Q: The target is a transposase family protein: MALTYKKLSKYPHSLRRLVGIELSQLNAILTSLTPIWSKHLRNSYDRPGRYYKHDLGSMVSLLLIYYRSYTTQEFVGYLFDLDKSNVCRIIKKLEPLLASRF

The starting minibinder is: MLSKKEKKKRVRGFLLMLILAAEAEGFTDAKKDLAKVYKSNLSPEEILKEAEKIYKKYKKKASKNMIATFKDAIEAMKKIIKA

This is the structural model for those sequences.
Amino acid sequence: MALTYKKLSKYPHSLRRLVGIELSQLNAILTSLTPIWSKHLRNSYDRPGRYYKHDLGSMVSLLLIYYRSYTTQEFVGYLFDLDKSNVCRIIKKLEPLLASRF
Amino acid sequence: MLSKKEKKKRVRGFLLMLILAAEAEGFTDAKKDLAKVYKSNLSPEEILKEAEKIYKKYKKKASKNMIATFKDAIEAMKKIIKA
Repeated sequence: MALTYKKLSKYPHSLRRLVGIELSQLNAILTSLTPIWSKHLRNSYDRPGRYYKHDLGSMVSLLLIYYRSYTTQEFVGYLFDLDKSNVCRIIKKLEPLLASRF
Repeated sequence: MLSKKEKKKRVRGFLLMLILAAEAEGFTDAKKDLAKVYKSNLSPEEILKEAEKIYKKYKKKASKNMIATFKDAIEAMKKIIKA
């Protein structure tokens, strides 16, 4: 139902067109980003409950589709079954973490 | 019609994409050059010019996938700036 990294990965051609990079490139980014993301989660004390509905691959895919396509945060949220505020929070969190490795 | 703020946001997004692609392929020199542009807080037009310079600098070393990513990003930046 909702768009996910798993669904996108089944169709590498469509993934490339939607996110703007090859699946192999996306996978390499995820491998390098995973330990940084895990450290971020351990260092962040948040209230009980789920903080992120989707896996890291789906969230990075959301970020890339948002930038690749000329669309709104609300629209990509519709695709990933997230409201606009959650999309905004994901983008605001991931951009600095990705940029911290530059 | 895109606002000036929105144009900058979108162009910086494509620059981020280029940096990530270069990193994924271990293309460290291009990654460093692109990251410097990202950190410099330039205008959309300046970002496009720098991206074109970096593409020309590295195109003979770049993989087929990296060349395609550069070309796609540069074309998209041009469209965004004109919007």

All structures and binding effects here are computed, not measured.

The first trial makes K9→H, M17→K and E23→S in binder helix 1. K9 hydrogen-bonds to target Y66, M17 lies against target G20 and R68, and E23 salt-bridges target R101. Would this variant lose grip?

A: Yes, its predicted grip loosens. H9 and S23 hydrogen-bond to target E95 and R101 respectively, but the salt bridge disappears, and target R68 probably repels the nearby K17.

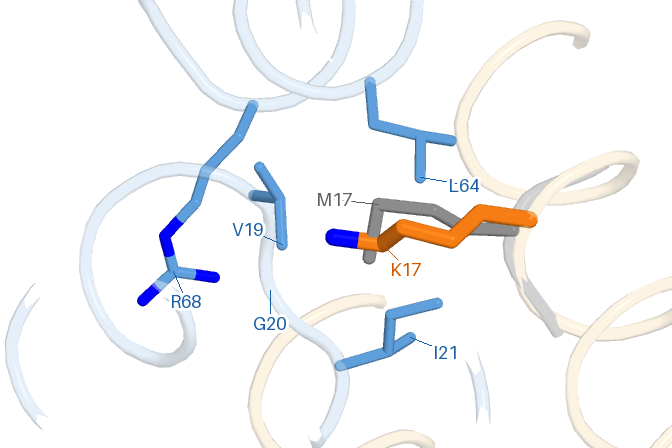
M17→K is shown with the old side chain gray, the new orange, and target residues including I21, L64 and R68 blue. In every panel, a dashed line is a polar contact in that particular model; some don't hold up in repeat predictions, and the text doesn't count them.

Q: Next come M1→G, in a loop without steady contact, and K9→H and R10→K in helix 1. K9 bonds to target Y66, and R10 to the backbone of target Y66, S69 and T71. Is the effect positive, negative or null?

A: Strongly positive in the predictions, making this the running best. H9 hydrogen-bonds to target E95, and K10 keeps the backbone bonds. Lysine may fit those carbonyls better, though no edit is isolated.

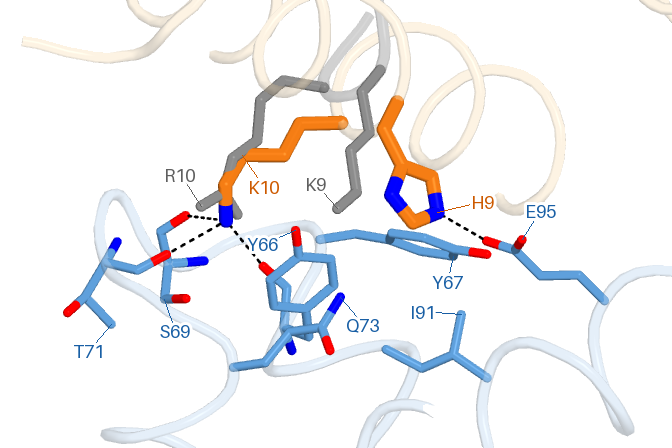
R10→K and K9→H appear with target Y66, S69, T71 and E95.

Q: Should E23→L and Y38→F go into affinity maturation? E23 pairs with target R101, and Y38, in helix 2, rests on target F102.

A: No, they seem to undermine modelled binding badly. Both new residues only graze those partners, and losing the charge pair probably hurts.

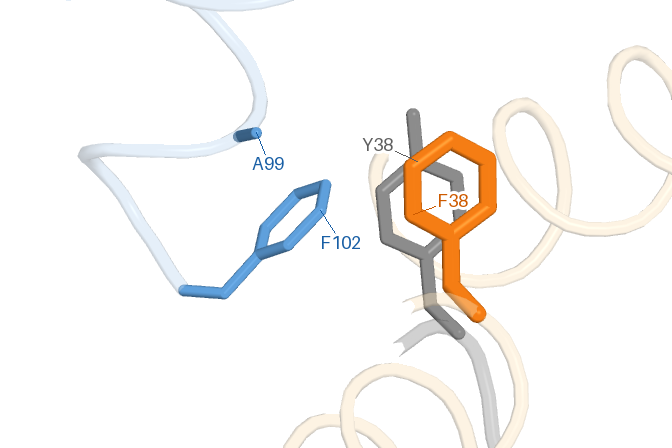
Y38→F appears with target A99 and F102.

Q: Would K10→N with E23→D count as affinity-maturing? K10 holds the target backbone, and E23 pairs with target R101.

A: No, predicted affinity erodes sharply. D23 keeps the salt bridge, but N10 merely brushes target Y70. Asparagine is likely too short to make lysine's bonds.

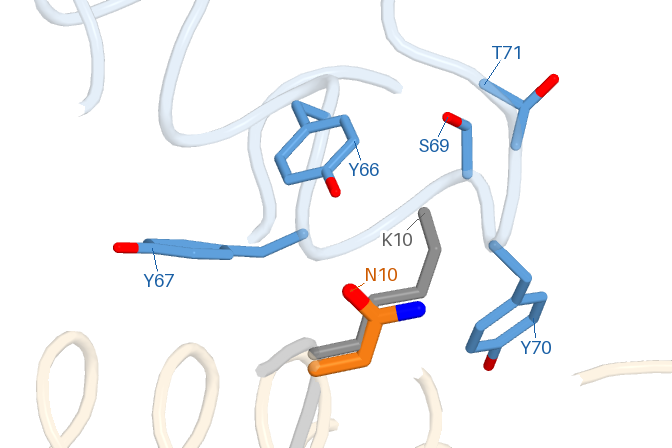
K10→N appears with target Y66, S69, Y70 and T71.

Q: Do F14→W, L20→I and N65→T push affinity up or down? In helix 1, F14 contacts target Y67 and R68, and L20 target I29 and L98. In helix 4, N65 touches target E22.

A: Down, as computed. W14 bonds to target Y67's backbone, but I20 loses target L98 and T65 has no stable contact. The lost packing may outweigh the new bond.

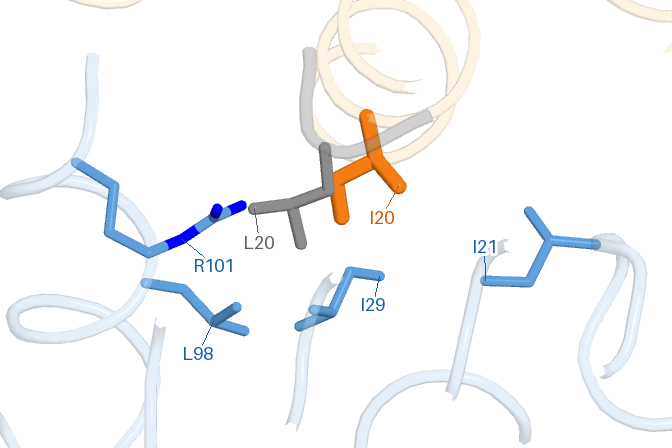
L20→I appears with target I29 and L98.

Q: Would G13→A, F14→T and A76→I loosen the grip? G13 grazes target Y67, F14 lies against target Y67 and R68, and A76, in helix 4, grazes target Y70.

A: Yes, the predicted grip loosens greatly. A13 meets target Y67, T14 bonds to that residue's backbone, and I76 reaches target R68. These probably cannot replace the aromatic ring.

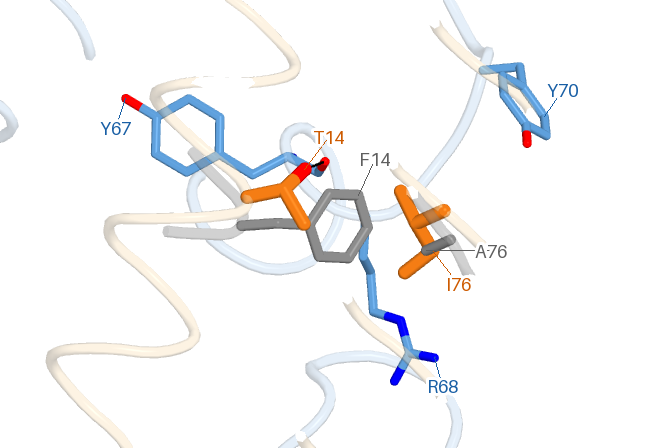
F14→T and A76→I appear with target Y67, R68 and Y70.

Q: What is the effect of F14→W, L16→F and A24→I in helix 1? F14 contacts target Y67 and R68, L16 target L98 and F102, and A24 target Q25.

A: Strongly negative for computed affinity. F16 and I24 touch more of the target, but W14 loses target Y67 and binder H9 loses its bond to target E95. The added bulk may displace the helix.

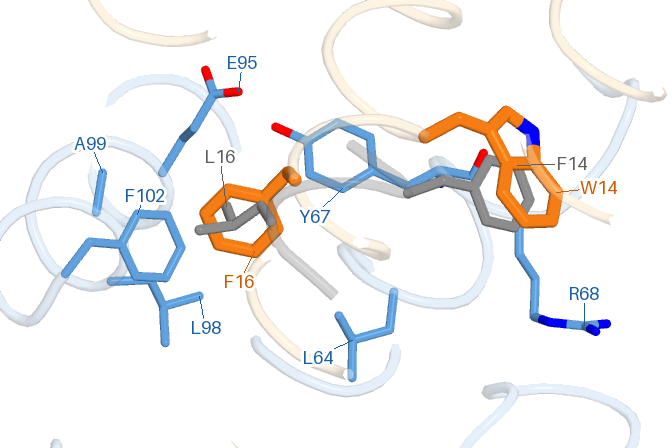
L16→F and F14→W appear with target Y67, R68, L98 and F102.

Q: Should I19→A and N65→D go forward? I19, in helix 1, touches target F102, and N65 touches target E22.

A: Yes, they boost predicted binding and join the running best. A19 still touches target F102, and binder K31 regains a bond to target R101's backbone. A smaller residue may let the helices settle, but D65 sits near the like-charged target E22, so the contacts don't fully explain the gain.

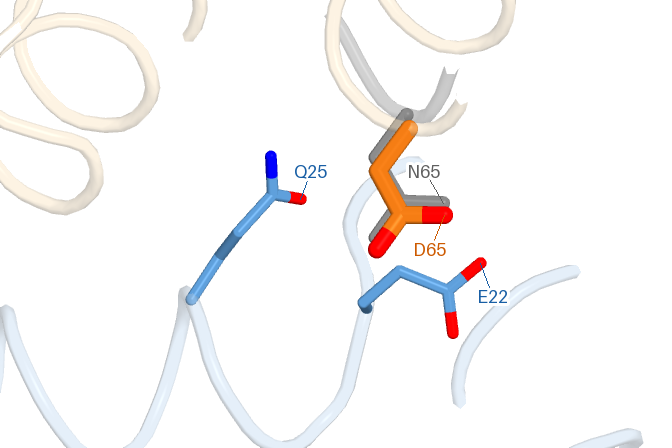
N65→D appears with target E22 and Q25.

Q: Would L16→Q, M17→L and A68→K mature affinity? L16 contacts target L98, A99 and F102, and M17 target G20, I21 and L64. A68, in helix 4, grazes target R16.

A: No, modelled affinity erodes. Q16 hydrogen-bonds to target Y67 and the E95 backbone, but brings polarity to a hydrophobic patch. L17 loses target G20, and K68 pairs with target E22 while approaching the positive R16. Any of these could contribute.

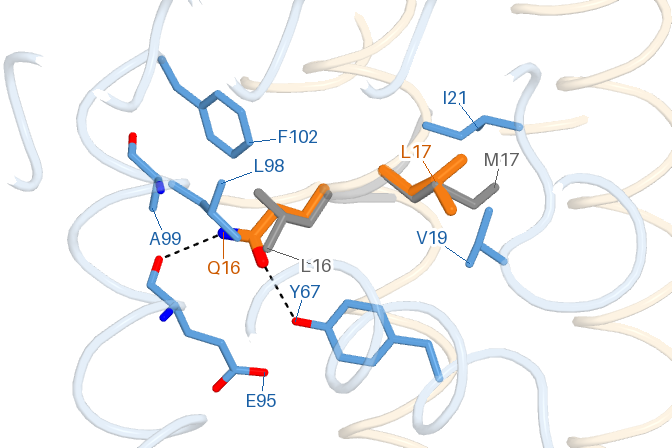
L16→Q and M17→L appear with target I21, Y67, E95 and L98.

Q: Which way do K31→F, M66→I and A68→E push affinity? K31, in helix 2, bonds to target R101's backbone and touches F102. In helix 4, M66 and A68 skim target Q25 and R16.

A: Neither way, the predictions suggest, so they are left out. F31 loses the bond but stays on target F102, which may be enough. I66 and E68 remain peripheral.

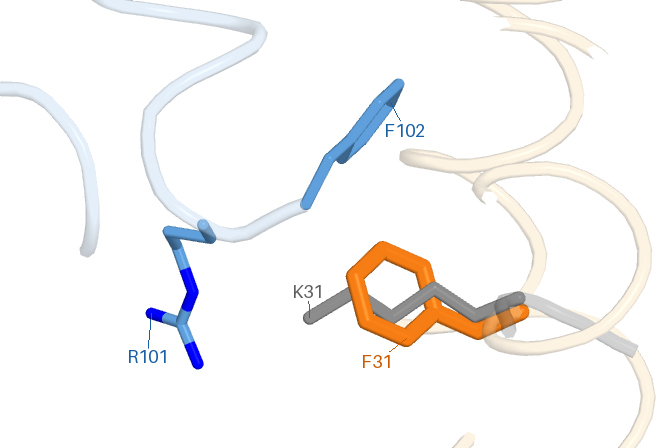
K31→F appears with target R101 and F102.

Q: Would a variant with K39→F and D65→Y lose grip? K39, in helix 2, touches target F102 and bonds to its backbone, while D65 lies against target E22.

A: Yes, its computed grip loosens. Both positions keep their neighbors, but F39 cannot make the hydrogen bond, and binder K31 loses its own. Those losses may explain it.

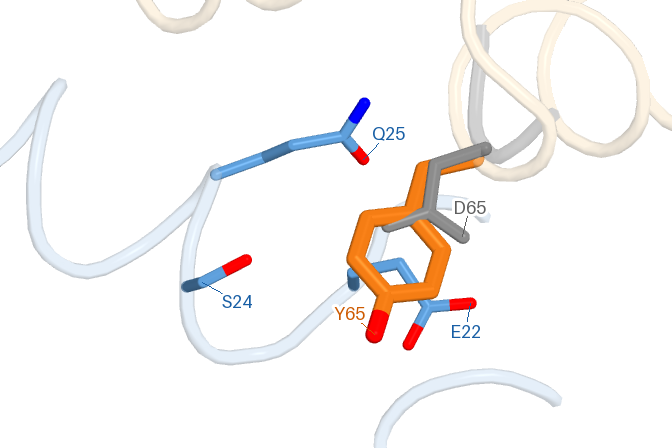
D65→Y appears with target E22, S24 and Q25.

Q: Is K10→N with L20→W positive, negative or null? K10 bonds to the target backbone, and L20 nestles against target I29 and L98.

A: Strongly negative, as predicted here. W20 spreads onto target S32, L33, R101 and F102, but N10 again loses the backbone bonds. That loss is a likely cause, leaving tryptophan's own effect unclear.

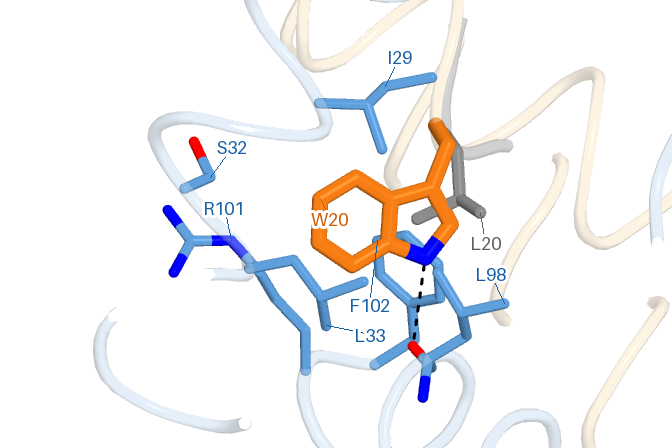
L20→W appears with target I29, S32, L33 and L98.

Q: Should L20→I, A21→G and K79→R enter maturation? L20 contacts target I29 and L98, and its neighbor A21 skims target I21, Q25 and I29. K79, in helix 4, rests on target Y70.

A: No, predicted binding suffers greatly. I20 and R79 keep those partners, G21 only grazes target Q25, and helix 2 loses contacts with target R101 and F102. Glycine may destabilize helix 1, or isoleucine's branching may fit poorly.

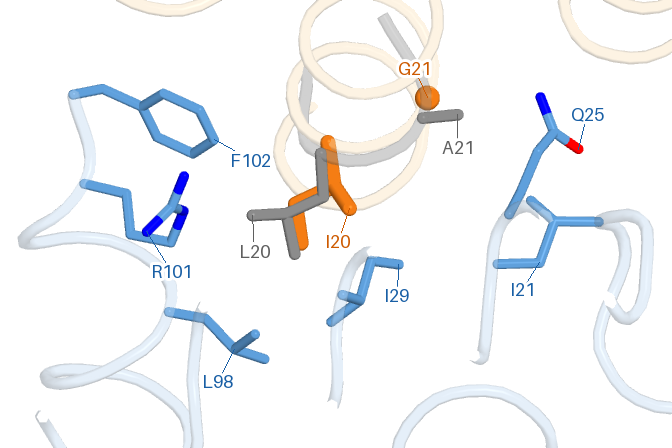
L20→I and A21→G appear with target Q25, I29, L98 and F102.

Q: Would E25→L, Y38→F and D72→S be affinity-maturing? E25, in helix 1, hydrogen-bonds to target Q25, and Y38 contacts target A99 and F102. D72, in helix 4, salt-bridges target R16 and R68.

A: No, expected affinity falls steeply. All three replacements make only glancing contact. Removing the acid between two arginines is plausibly costly, though it isn't tested alone.

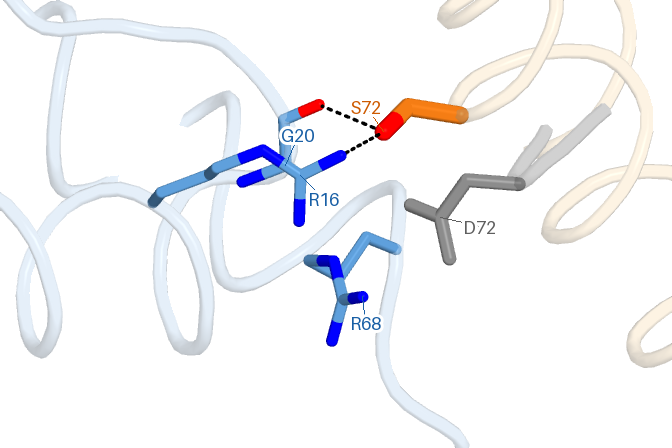
D72→S appears with target R16, G20 and R68.

Q: Do L20→Q, Y38→K and K79→Q send affinity up or down? L20 touches target I29 and L98, Y38 target A99 and F102, and K79 target Y70.

A: Far down, in the predictions. Q20 hydrogen-bonds to target R101 and the L98 backbone, and Q79 to target Y70, while K38 loses target A99. The new bonds probably don't repay placing polar groups against a hydrophobic surface.

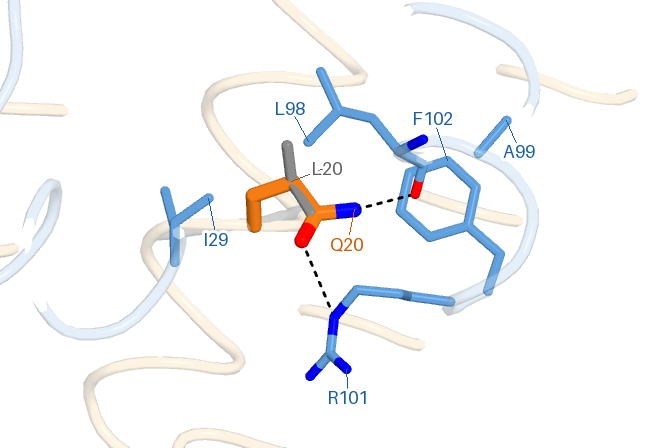
L20→Q appears with target I29, L98 and R101.

Q: Would A21→V, A24→G and K71→E cost grip? A21 skims target I21, Q25 and I29, and A24 touches target Q25. K71, in helix 4, has no stable contact.

A: No, the modelled grip tightens, and the edits are kept. V21 settles against target I21 and Q25, G24 grazes target A28, and E71 stays clear. Binder D65's backbone also bonds to target Q25. Valine may fill space that alanine leaves open.

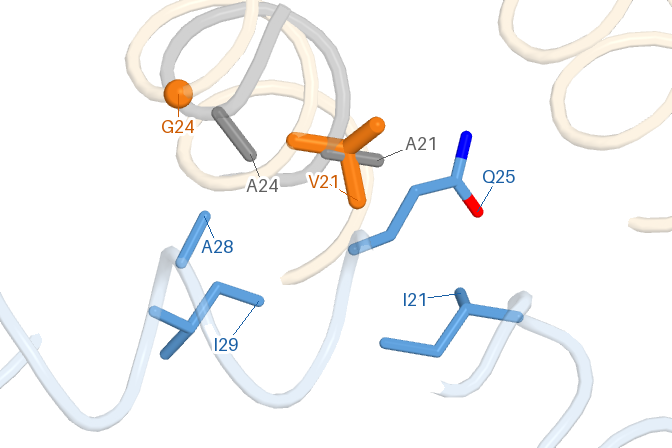
A21→V and A24→G appear with target I21, Q25, A28 and I29.

Q: Which design is best overall?

A: The one carrying M1→G, K9→H, R10→K, I19→A, A21→V, A24→G, N65→D and K71→E, predicted to bind far better than the start: GLSKKEKKHKVRGFLLMLALVAEGEGFTDAKKDLAKVYKSNLSPEEILKEAEKIYKKYKKKASKDMIATFEDAIEAMKKIIKA

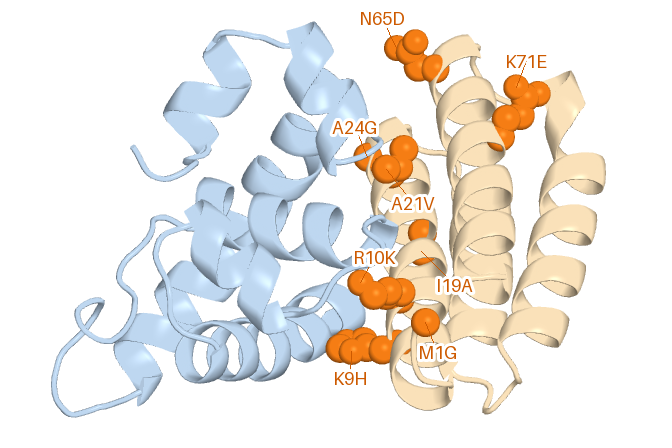
The final complex shows the target pale blue, the binder pale orange and the changed side chains as orange spheres.

Q: What does this target want from a binder?

A: The edits come in groups, so each position's preference is an inference. On binder helix 1, the predictions favor K10 reaching the backbone of target Y66, S69 and T71, with H9 beside target E95. They also favor a fitted hydrophobic face: F14 on target Y67 and R68, L16 and L20 around target L98, and M17 and V21 on target I21. Small residues suit binder positions 19 and 24.

Around that face, they favor acids opposite arginines, with E23 at target R101 and D72 at target R16 and R68, plus binder Y38 and K39 against target F102. They disfavor designs that shorten K10, put positive charge near those arginines, make the hydrophobic face polar or enlarge several of its residues at once, even when new contacts appear.